# Reshaping a minibinder against a Vibrio transposase family protein

The starting design was a helical minibinder of 91 residues, set against a transposase family protein from Vibrio.

Target sequence: MPNNTFLSSFWEGFQIVKSYKTDSLISITLIPDTAAYCSCGQASDSIHDTQWRTLKDAMMLGIPVELFVQTRRIKCSNCGIKTESISWVTP

Starting binder: MRDLLRILEELERAVEEGRLAEFMERNADEVTRIFRKYKRRLGDMLKDLAMAIHFYLTDPEESGEDTEIQRRRAKRSLRELKRRVRRLIAQ

Backbone model:
């Protein structure tokens, strides 16, 4: 269903694979859908491993938002094993 | 901004007629293009609407809330954004 293309644009580089909502919580699960980038700027498709992060996002519909994000550690040819840089996540 | 008002009116009709899924399947690219055009000016309201549409079109067993609750939220979000857009056009 392509109707979530605009919504997912708020989390650039990631796509929604699970979502649920109650009166008190919106939960969005995100996995990557683009190449990973090192903080040095180098793109890498050599993935060392993945891990899950829990992040808070701004309220939507007046409800708190939690994100579960699959992040990647990459094998950067310049930097070695590093966590990918994600543009919408504050270091 | 008349293009945004038109698409919001089409979305509203689709919700009222119970055919939002069909409408989005046929029109996702146009809806996305128009929403992206106004993302800077109306981003919070567009994000809320996109989230409401997402959950309305998501299976209730996966989303956690009843379809009628989601339909009412989508209608409210559309009404509020339409009102805002009409005010901006009138300036």
């Amino acid at each position: 269903m392509p109707n979530n293309t605009f919504l997912s644009s708020f989390w650039e580089g990631f796509q929604i694979v699970k979502s649920y909502k109650t009166d008190s919580l919106i939960s969005i699960t995100l996995i990557p859908d683009t190449a990973a980038y090192c903080s040095c700027g180098q793109a890498s498709d050599s993935i060392h491993d993945t891990q899950w992060r829990t992040l808070k996002d701004a309220m939507m519909l007046g409800i708190p938002v939690e994100l579960f994000v699959q992040t990647r550690r990459i094998k950067c040819s310049n930097c070695g094993i590093k966590t990918e840089s994600i543009s919408w996540v504050t270091p | 901004m008349r293009d945004l008002l038109r698409i919001l009116e089409e979305l509203e009709r689709a919700v009222e007629e119970g055919r939002l899924a069909e409408f989005m399947e046929r029109n996702a690219d146009e809806v996305t293009r128009i929403f992206r055009k106004y993302k800077r000016r109306l981003g919070d309201m567009l994000k809320d609407l996109a989230m409401a549409i997402h959950f309305y079109l998501t299976d209730p067993e996966e989303s956690g809330e009843d379809t009628e609750i989601q339909r009412r939220r989508a209608k409210r979000s559309l009404r509020e954004l339409k009102r805002r857009v009409r005010r901006l056009i009138a300036q």

The binder's second helix ran past the target's helical Phe6, Leu7 and Phe10, its strand residues Ser19 and Ile26, and its loop residues Met60 and Leu61. The binder's following loop and third helix approached target Lys21 and Asp23.

All structures and binding changes described here were predicted by computation, and none was observed experimentally. Each trial made swaps in the binder that was best at the time, the incumbent.

## Trial 1: alanine 21 to phenylalanine, lysine 47 to leucine, histidine 54 to asparagine, phenylalanine 55 to tyrosine

This variant ranked far lower than the starting design and was dropped. It could not be placed reliably on the target. Binder Ala21 had made no lasting contact, but Lys47 had formed a salt bridge with target Asp57, His54 had hydrogen-bonded to target Ser19, and Phe55 had covered the strand surface nearby. No single swap could be blamed.

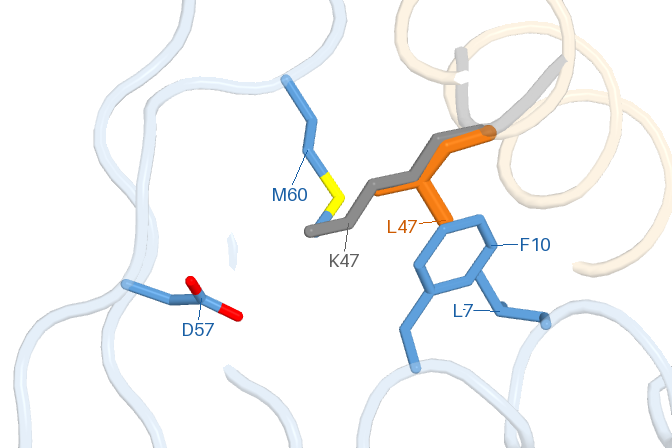
Lysine 47 to leucine, overlaid on the earlier pose, with the old side chain gray, the new one orange, and target Leu7, Phe10, Asp57 and Met60 blue. The close-ups each come from a single predicted structure, whose polar contacts are dashed; the description keeps to bonds found in a majority of the models.

## Trial 2: lysine 47 to tryptophan, aspartate 48 to leucine, glutamate 65 to aspartate, arginine 73 to glutamine

These swaps also scored far below the starting design, which stayed. Again no dependable binding arrangement emerged. The original side chains had all made polar links to the target: Lys47 to Asp57, Asp48 to the Leu61 backbone, Glu65 to Lys21 and Arg73 to Asp23. Disturbing them together may have removed too much of what oriented the binder.

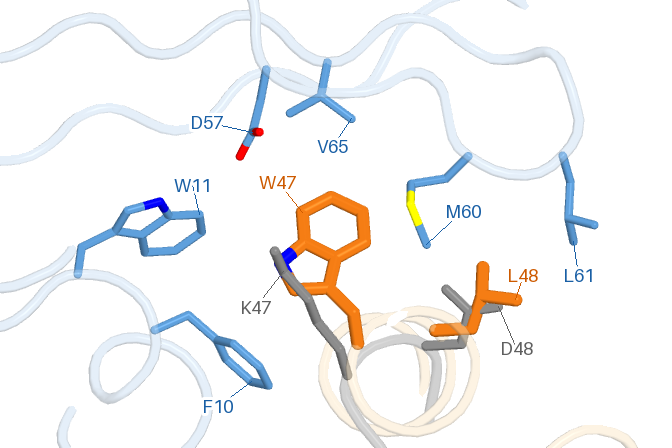
Lysine 47 to tryptophan and aspartate 48 to leucine, with target Phe10, Trp11, Asp57, Met60 and Leu61.

## Trial 3: glutamate 62 to methionine

The ranking was essentially unchanged, and the swap was not kept. From the binder's loop, both side chains only grazed target Ser19 and Tyr20, so the more hydrophobic methionine apparently found little to bury itself against.

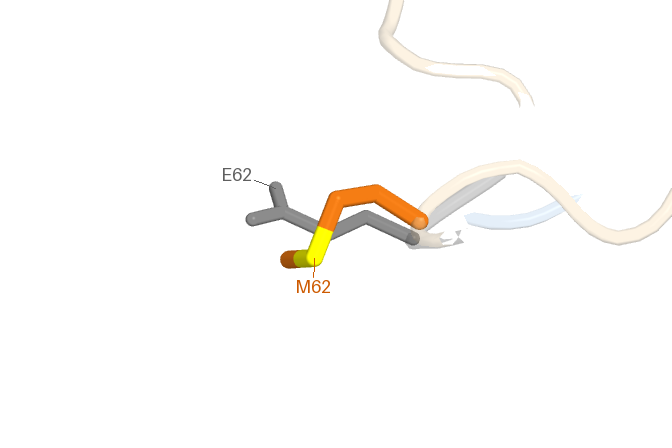
Glutamate 62 to methionine, with no target residue near enough to draw.

## Trial 4: alanine 28 to histidine, valine 31 to phenylalanine, phenylalanine 35 to valine, glutamate 62 to glutamine

The modelled interface improved, and this variant became the incumbent. In the second helix, Phe31 reached target Phe6, which Val31 had not steadily touched. The smaller Val35 met both target Phe6 and Phe10, where Phe35 had met only Phe6. His28 merely brushed target Asn3 and Thr5, giving up alanine's contact with Pro2.

In the loop, Gln62 hydrogen-bonded to target Ser19 and took over from binder Ser63 in pairing backbones with target Lys21. Either the helix repacking or the loop adjustment could have contributed.

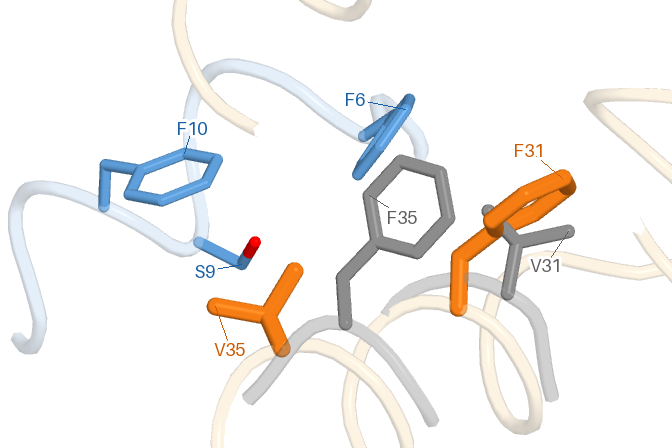
Phenylalanine 35 to valine and valine 31 to phenylalanine beside target Phe6, Ser9 and Phe10, with the old binder overlaid on the new pose.

## Trial 5: lysine 47 to arginine, aspartate 48 to serine, phenylalanine 55 to threonine, serine 63 to glutamine

This set scored about level with the incumbent and was left behind. Arg47 retained the salt bridge to target Asp57 and added a hydrogen bond to the Ala58 backbone, while Ser48 preserved the bond to target Leu61. Thr55 surrendered most of phenylalanine's strand contacts, and Gln63 made no lasting contact. Gains and losses may have cancelled.

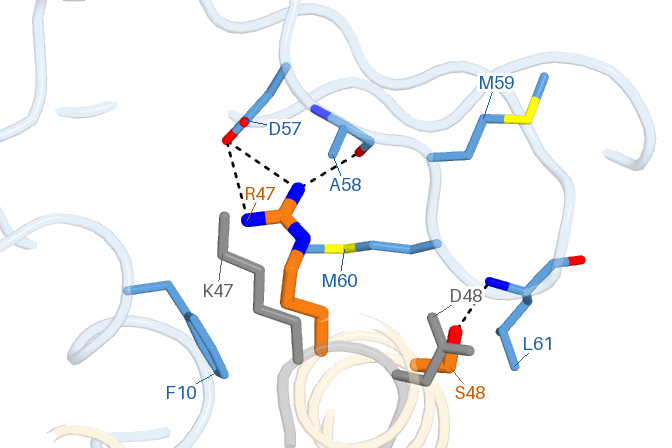
Lysine 47 to arginine and aspartate 48 to serine, with target Phe10 and Asp57 through Leu61.

## Trial 6: leucine 46 to isoleucine

The swap was computed to be unfavorable, so leucine stayed. In the second helix, Leu46 had rested against target Phe10. Ile46 met Phe6 instead, and binder Val35 lost Phe10 too. Branching closer to the backbone probably fitted this aromatic pair less well.

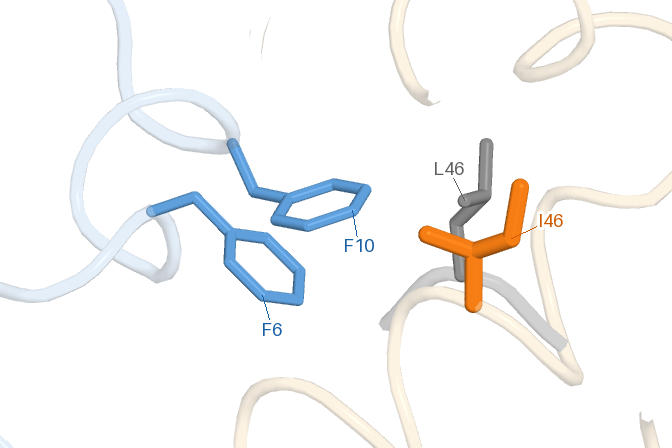
Leucine 46 to isoleucine beside target Phe6 and Phe10.

## Trial 7: phenylalanine 31 to tyrosine

The variant ranked alongside the incumbent without replacing it. Both rings lay against target Phe6, and the added hydroxyl seemed to bring neither benefit nor cost.

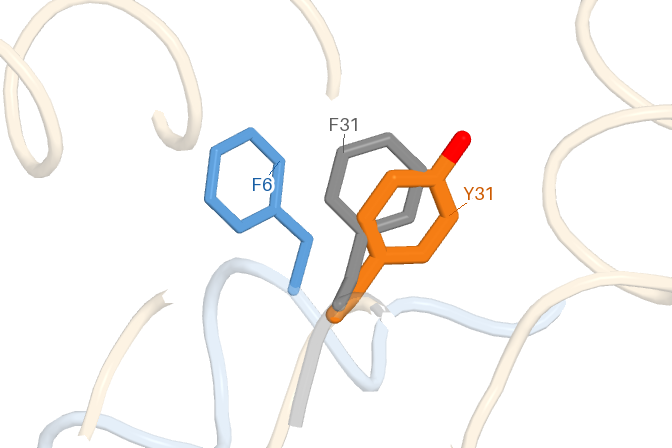
Phenylalanine 31 to tyrosine beside target Phe6.

## Trial 8: leucine 46 to aspartate

The modelled interface deteriorated sharply, and the swap was discarded. Asp46 still touched target Phe10, but binder Val35 lost that ring, and binder Met24 and Ile53 lost target Phe6. A carboxylate is costly to shield from water, which probably explains the disruption of this hydrophobic cluster.

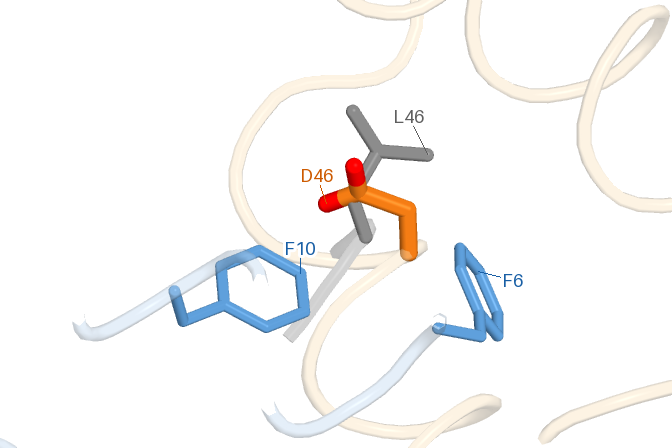
Leucine 46 to aspartate beside target Phe6 and Phe10.

## Trial 9: leucine 46 to valine

Valine scored below the incumbent's leucine and was not adopted. It touched target Phe6 as well as Phe10, so the contacts alone did not explain the drop. Like isoleucine, valine branches at the beta carbon and suits helices less well than leucine, a possible shared cause.

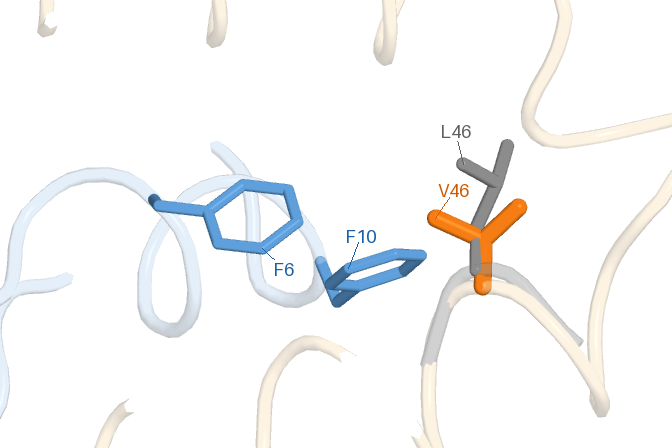
Leucine 46 to valine beside target Phe6 and Phe10.

## Trial 10: valine 35 to phenylalanine

Restoring the original residue ranked lower, so Val35 remained. Phe35 touched target Phe6 but not Phe10, and binder Leu46 also lost Phe10, although binder Lys39 gained it. This isolated reversal supported valine as one contributor in trial 4, perhaps because it left room for its neighbors to pack.

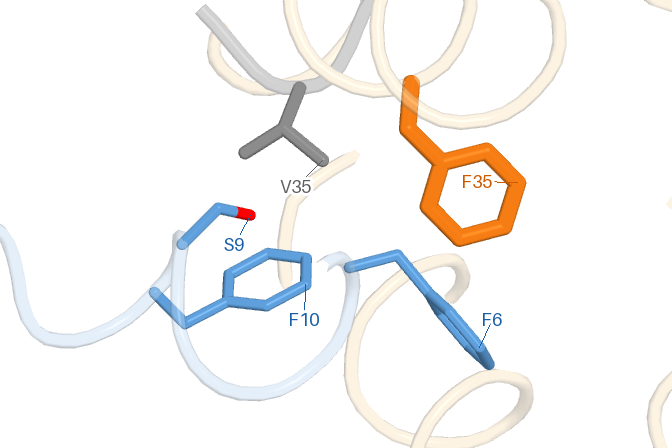
Valine 35 to phenylalanine beside target Phe6, Ser9 and Phe10.

## Trial 11: histidine 28 to alanine, aspartate 29 to lysine, valine 35 to phenylalanine, glutamine 62 to asparagine

The combination was computed to be unfavorable and was set aside. Binder positions 35 and 46 again lost target Phe10. Asn62 kept the backbone pairing with target Lys21 but missed Ser19, while Ala28 and Lys29 had no stable target partner. Phe35 alone could have accounted for the decline.

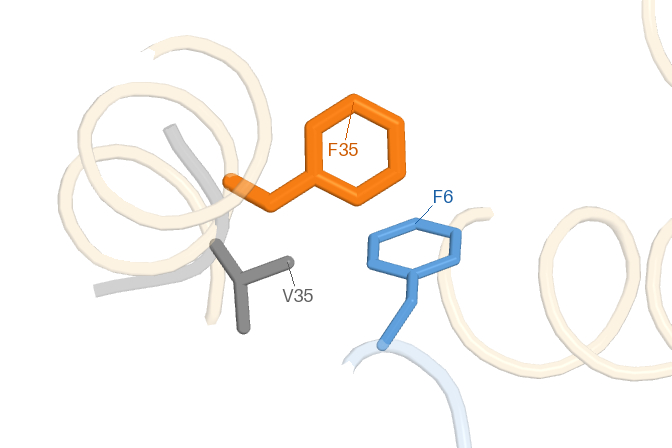
Valine 35 to phenylalanine beside target Phe6, with the old binder overlaid on the new pose.

## Trial 12: glutamine 70 to glutamate

This variant scored above the incumbent and replaced it. From the third helix, Gln70 had only skimmed target Lys21, whereas Glu70 formed a salt bridge with it. The side chains are nearly the same size, so complementary charge was the likely benefit. Elsewhere, binder Thr32 gained a hydrogen bond to target Ser9, and binder Leu46 reached target Phe6.

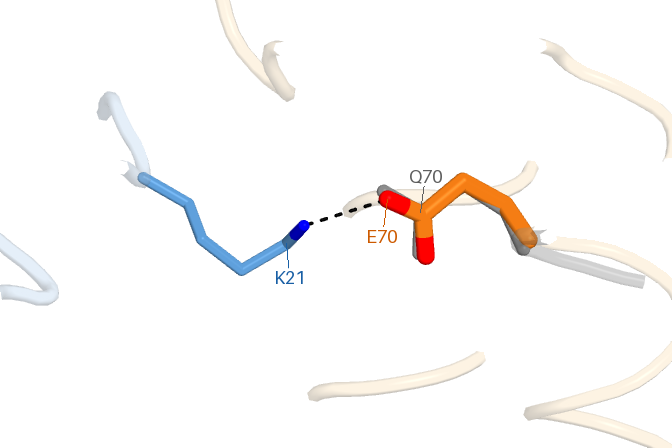
Glutamine 70 to glutamate beside target Lys21.

## Trial 13: valine 35 to methionine, alanine 50 to isoleucine, glutamine 62 to glutamate, glutamate 65 to tryptophan

The variant ranked far lower, leaving the incumbent in place. Ile50 added target Phe10 to alanine's contacts with Phe6 and Leu7, and Trp65 lay along target Lys21, Thr22 and Asp23. However, Met35 and Glu62 both disengaged from the target, and binder Arg36 lost a salt bridge to target Glu12. Extra bulk may have pried the helices apart, though no swap was isolated.

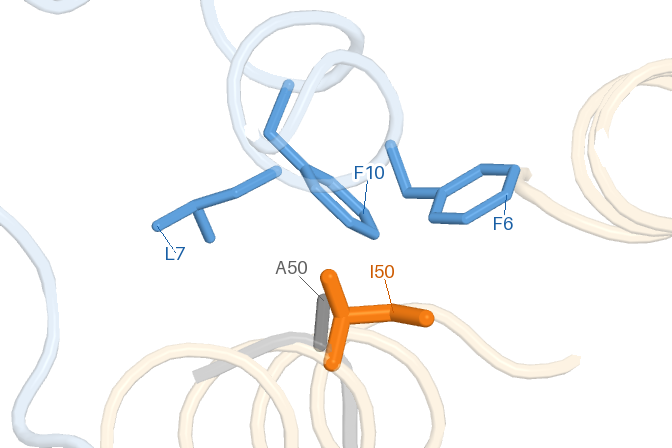
Alanine 50 to isoleucine beside target Phe6, Leu7 and Phe10.

## Trial 14: valine 35 to isoleucine, aspartate 48 to tyrosine, leucine 49 to phenylalanine, alanine 50 to valine

The modelled interface deteriorated, and none of these swaps was retained. Val50 reached target Phe10, but Ile35 lost target Phe6 and Ser9, and Phe49 lost Phe6. Tyr48 lay against target Met60 and Leu61 without aspartate's hydrogen bond to the backbone. Enlarging all four side chains plausibly overcrowded a close fit.

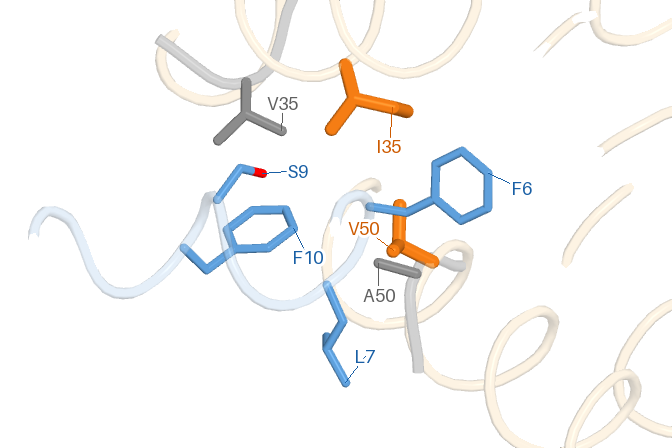
Alanine 50 to valine and valine 35 to isoleucine, with target Phe6, Leu7, Ser9 and Phe10.

## Trial 15: phenylalanine 55 to tyrosine

Tyrosine scored far below phenylalanine, which was kept. Tyr55 gained a hydrogen bond to the backbone of target Tyr20 but lost target Ile26, and binder Gln62 lost its bonds to target Ser19 and Lys21. Since the smaller threonine was tolerated within trial 5, accommodating the hydroxyl may have mattered more than losing Ile26. This swap might also have contributed in trial 1.

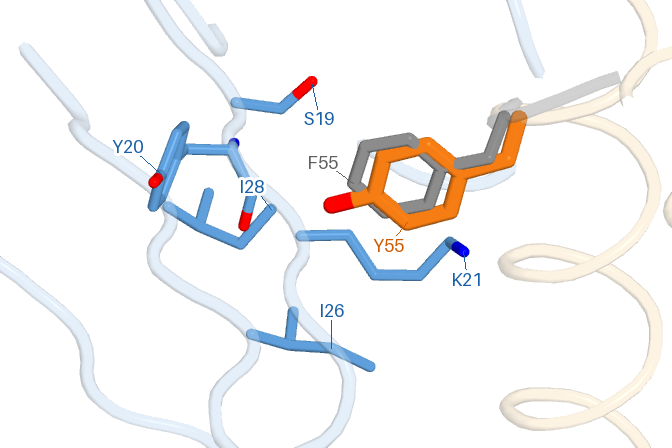
Phenylalanine 55 to tyrosine, with target Ser19, Tyr20, Lys21, Ile26 and Ile28.

## Trial 16: serine 77 to histidine

The swap was computed to be favorable and was carried into a new incumbent. In the third helix, Ser77 had scarcely reached target Leu61, while the histidine ring settled against it. Covering this hydrophobic side chain apparently outweighed the loss of binder Gln62's hydrogen bond to target Ser19.

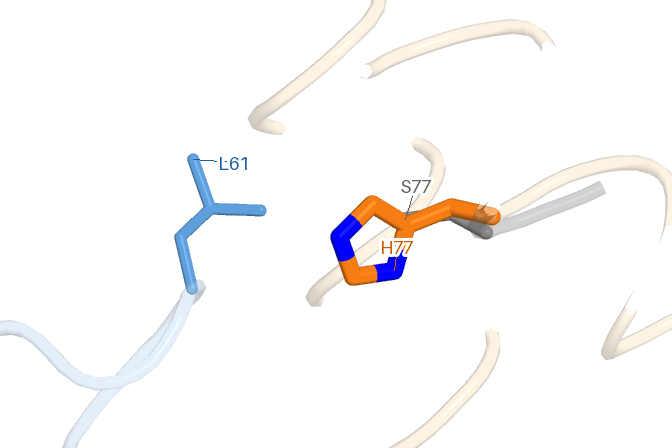
Serine 77 to histidine beside target Leu61.

## Trial 17: lysine 47 to tyrosine

This variant ranked lower, and the incumbent stood. Tyr47 kept lysine's contacts with target Phe10 and Met60, added Leu7 and Trp11, and hydrogen-bonded to Asp57. Yet binder Met51 lost target Ile28, and binder Ile53 lost target Phe6. The rigid ring may have gained its contacts by displacing the helix.

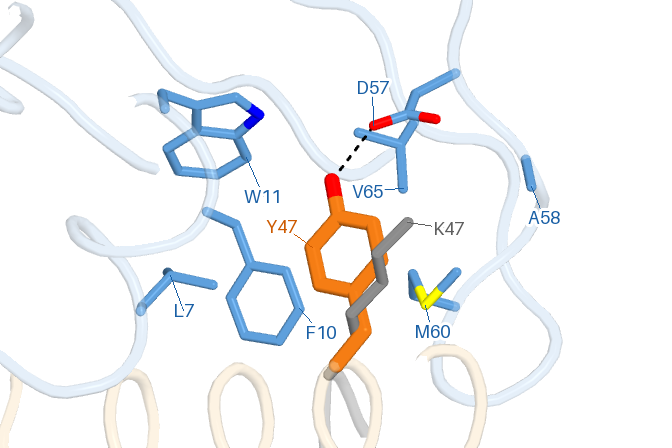
Lysine 47 to tyrosine, with target Leu7, Phe10, Trp11, Asp57, Ala58 and Met60.

## The resulting design

The best design came from trial 16 and ranked far higher than the start, with a confidently predicted interface. It carried His28, Phe31, Val35, Gln62, Glu70 and His77.

Final binder: MRDLLRILEELERAVEEGRLAEFMERNHDEFTRIVRKYKRRLGDMLKDLAMAIHFYLTDPEQSGEDTEIERRRAKRHLRELKRRVRRLIAQ

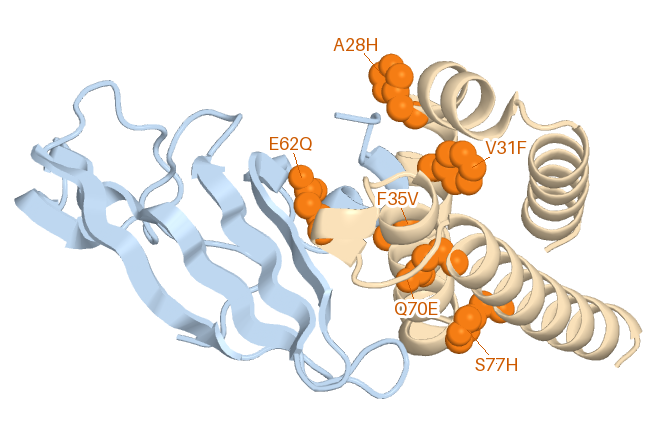
The final complex, with the target pale blue, the binder pale orange, and side chains that differ from the start as orange spheres.

## What this target wants

The predictions favor a closely fitted hydrophobic surface around target Phe6, Leu7 and Phe10: a compact valine at binder position 35, leucine at 46, and phenylalanine or tyrosine at 31. Alanine at 50 appears prudent, although larger residues were tried only in combinations. Binder Met51 and His54, never varied alone, extended the modelled interface onto the target's strands, where position 55 favored phenylalanine over tyrosine.

Toward the edges, the predictions favor glutamate at binder position 70 opposite target Lys21, histidine at 77 against target Leu61, and a loop that pairs with the Lys21 backbone. A flexible, positively charged residue at 47 and a small hydrogen-bonding one at 48 are compatible with the target's Asp57 to Leu61 loop.

They disfavor negative charge or beta branching at binder position 46, phenylalanine at 35, and tyrosine at 47 or 55. A new contact should be judged together with the neighboring contacts it costs.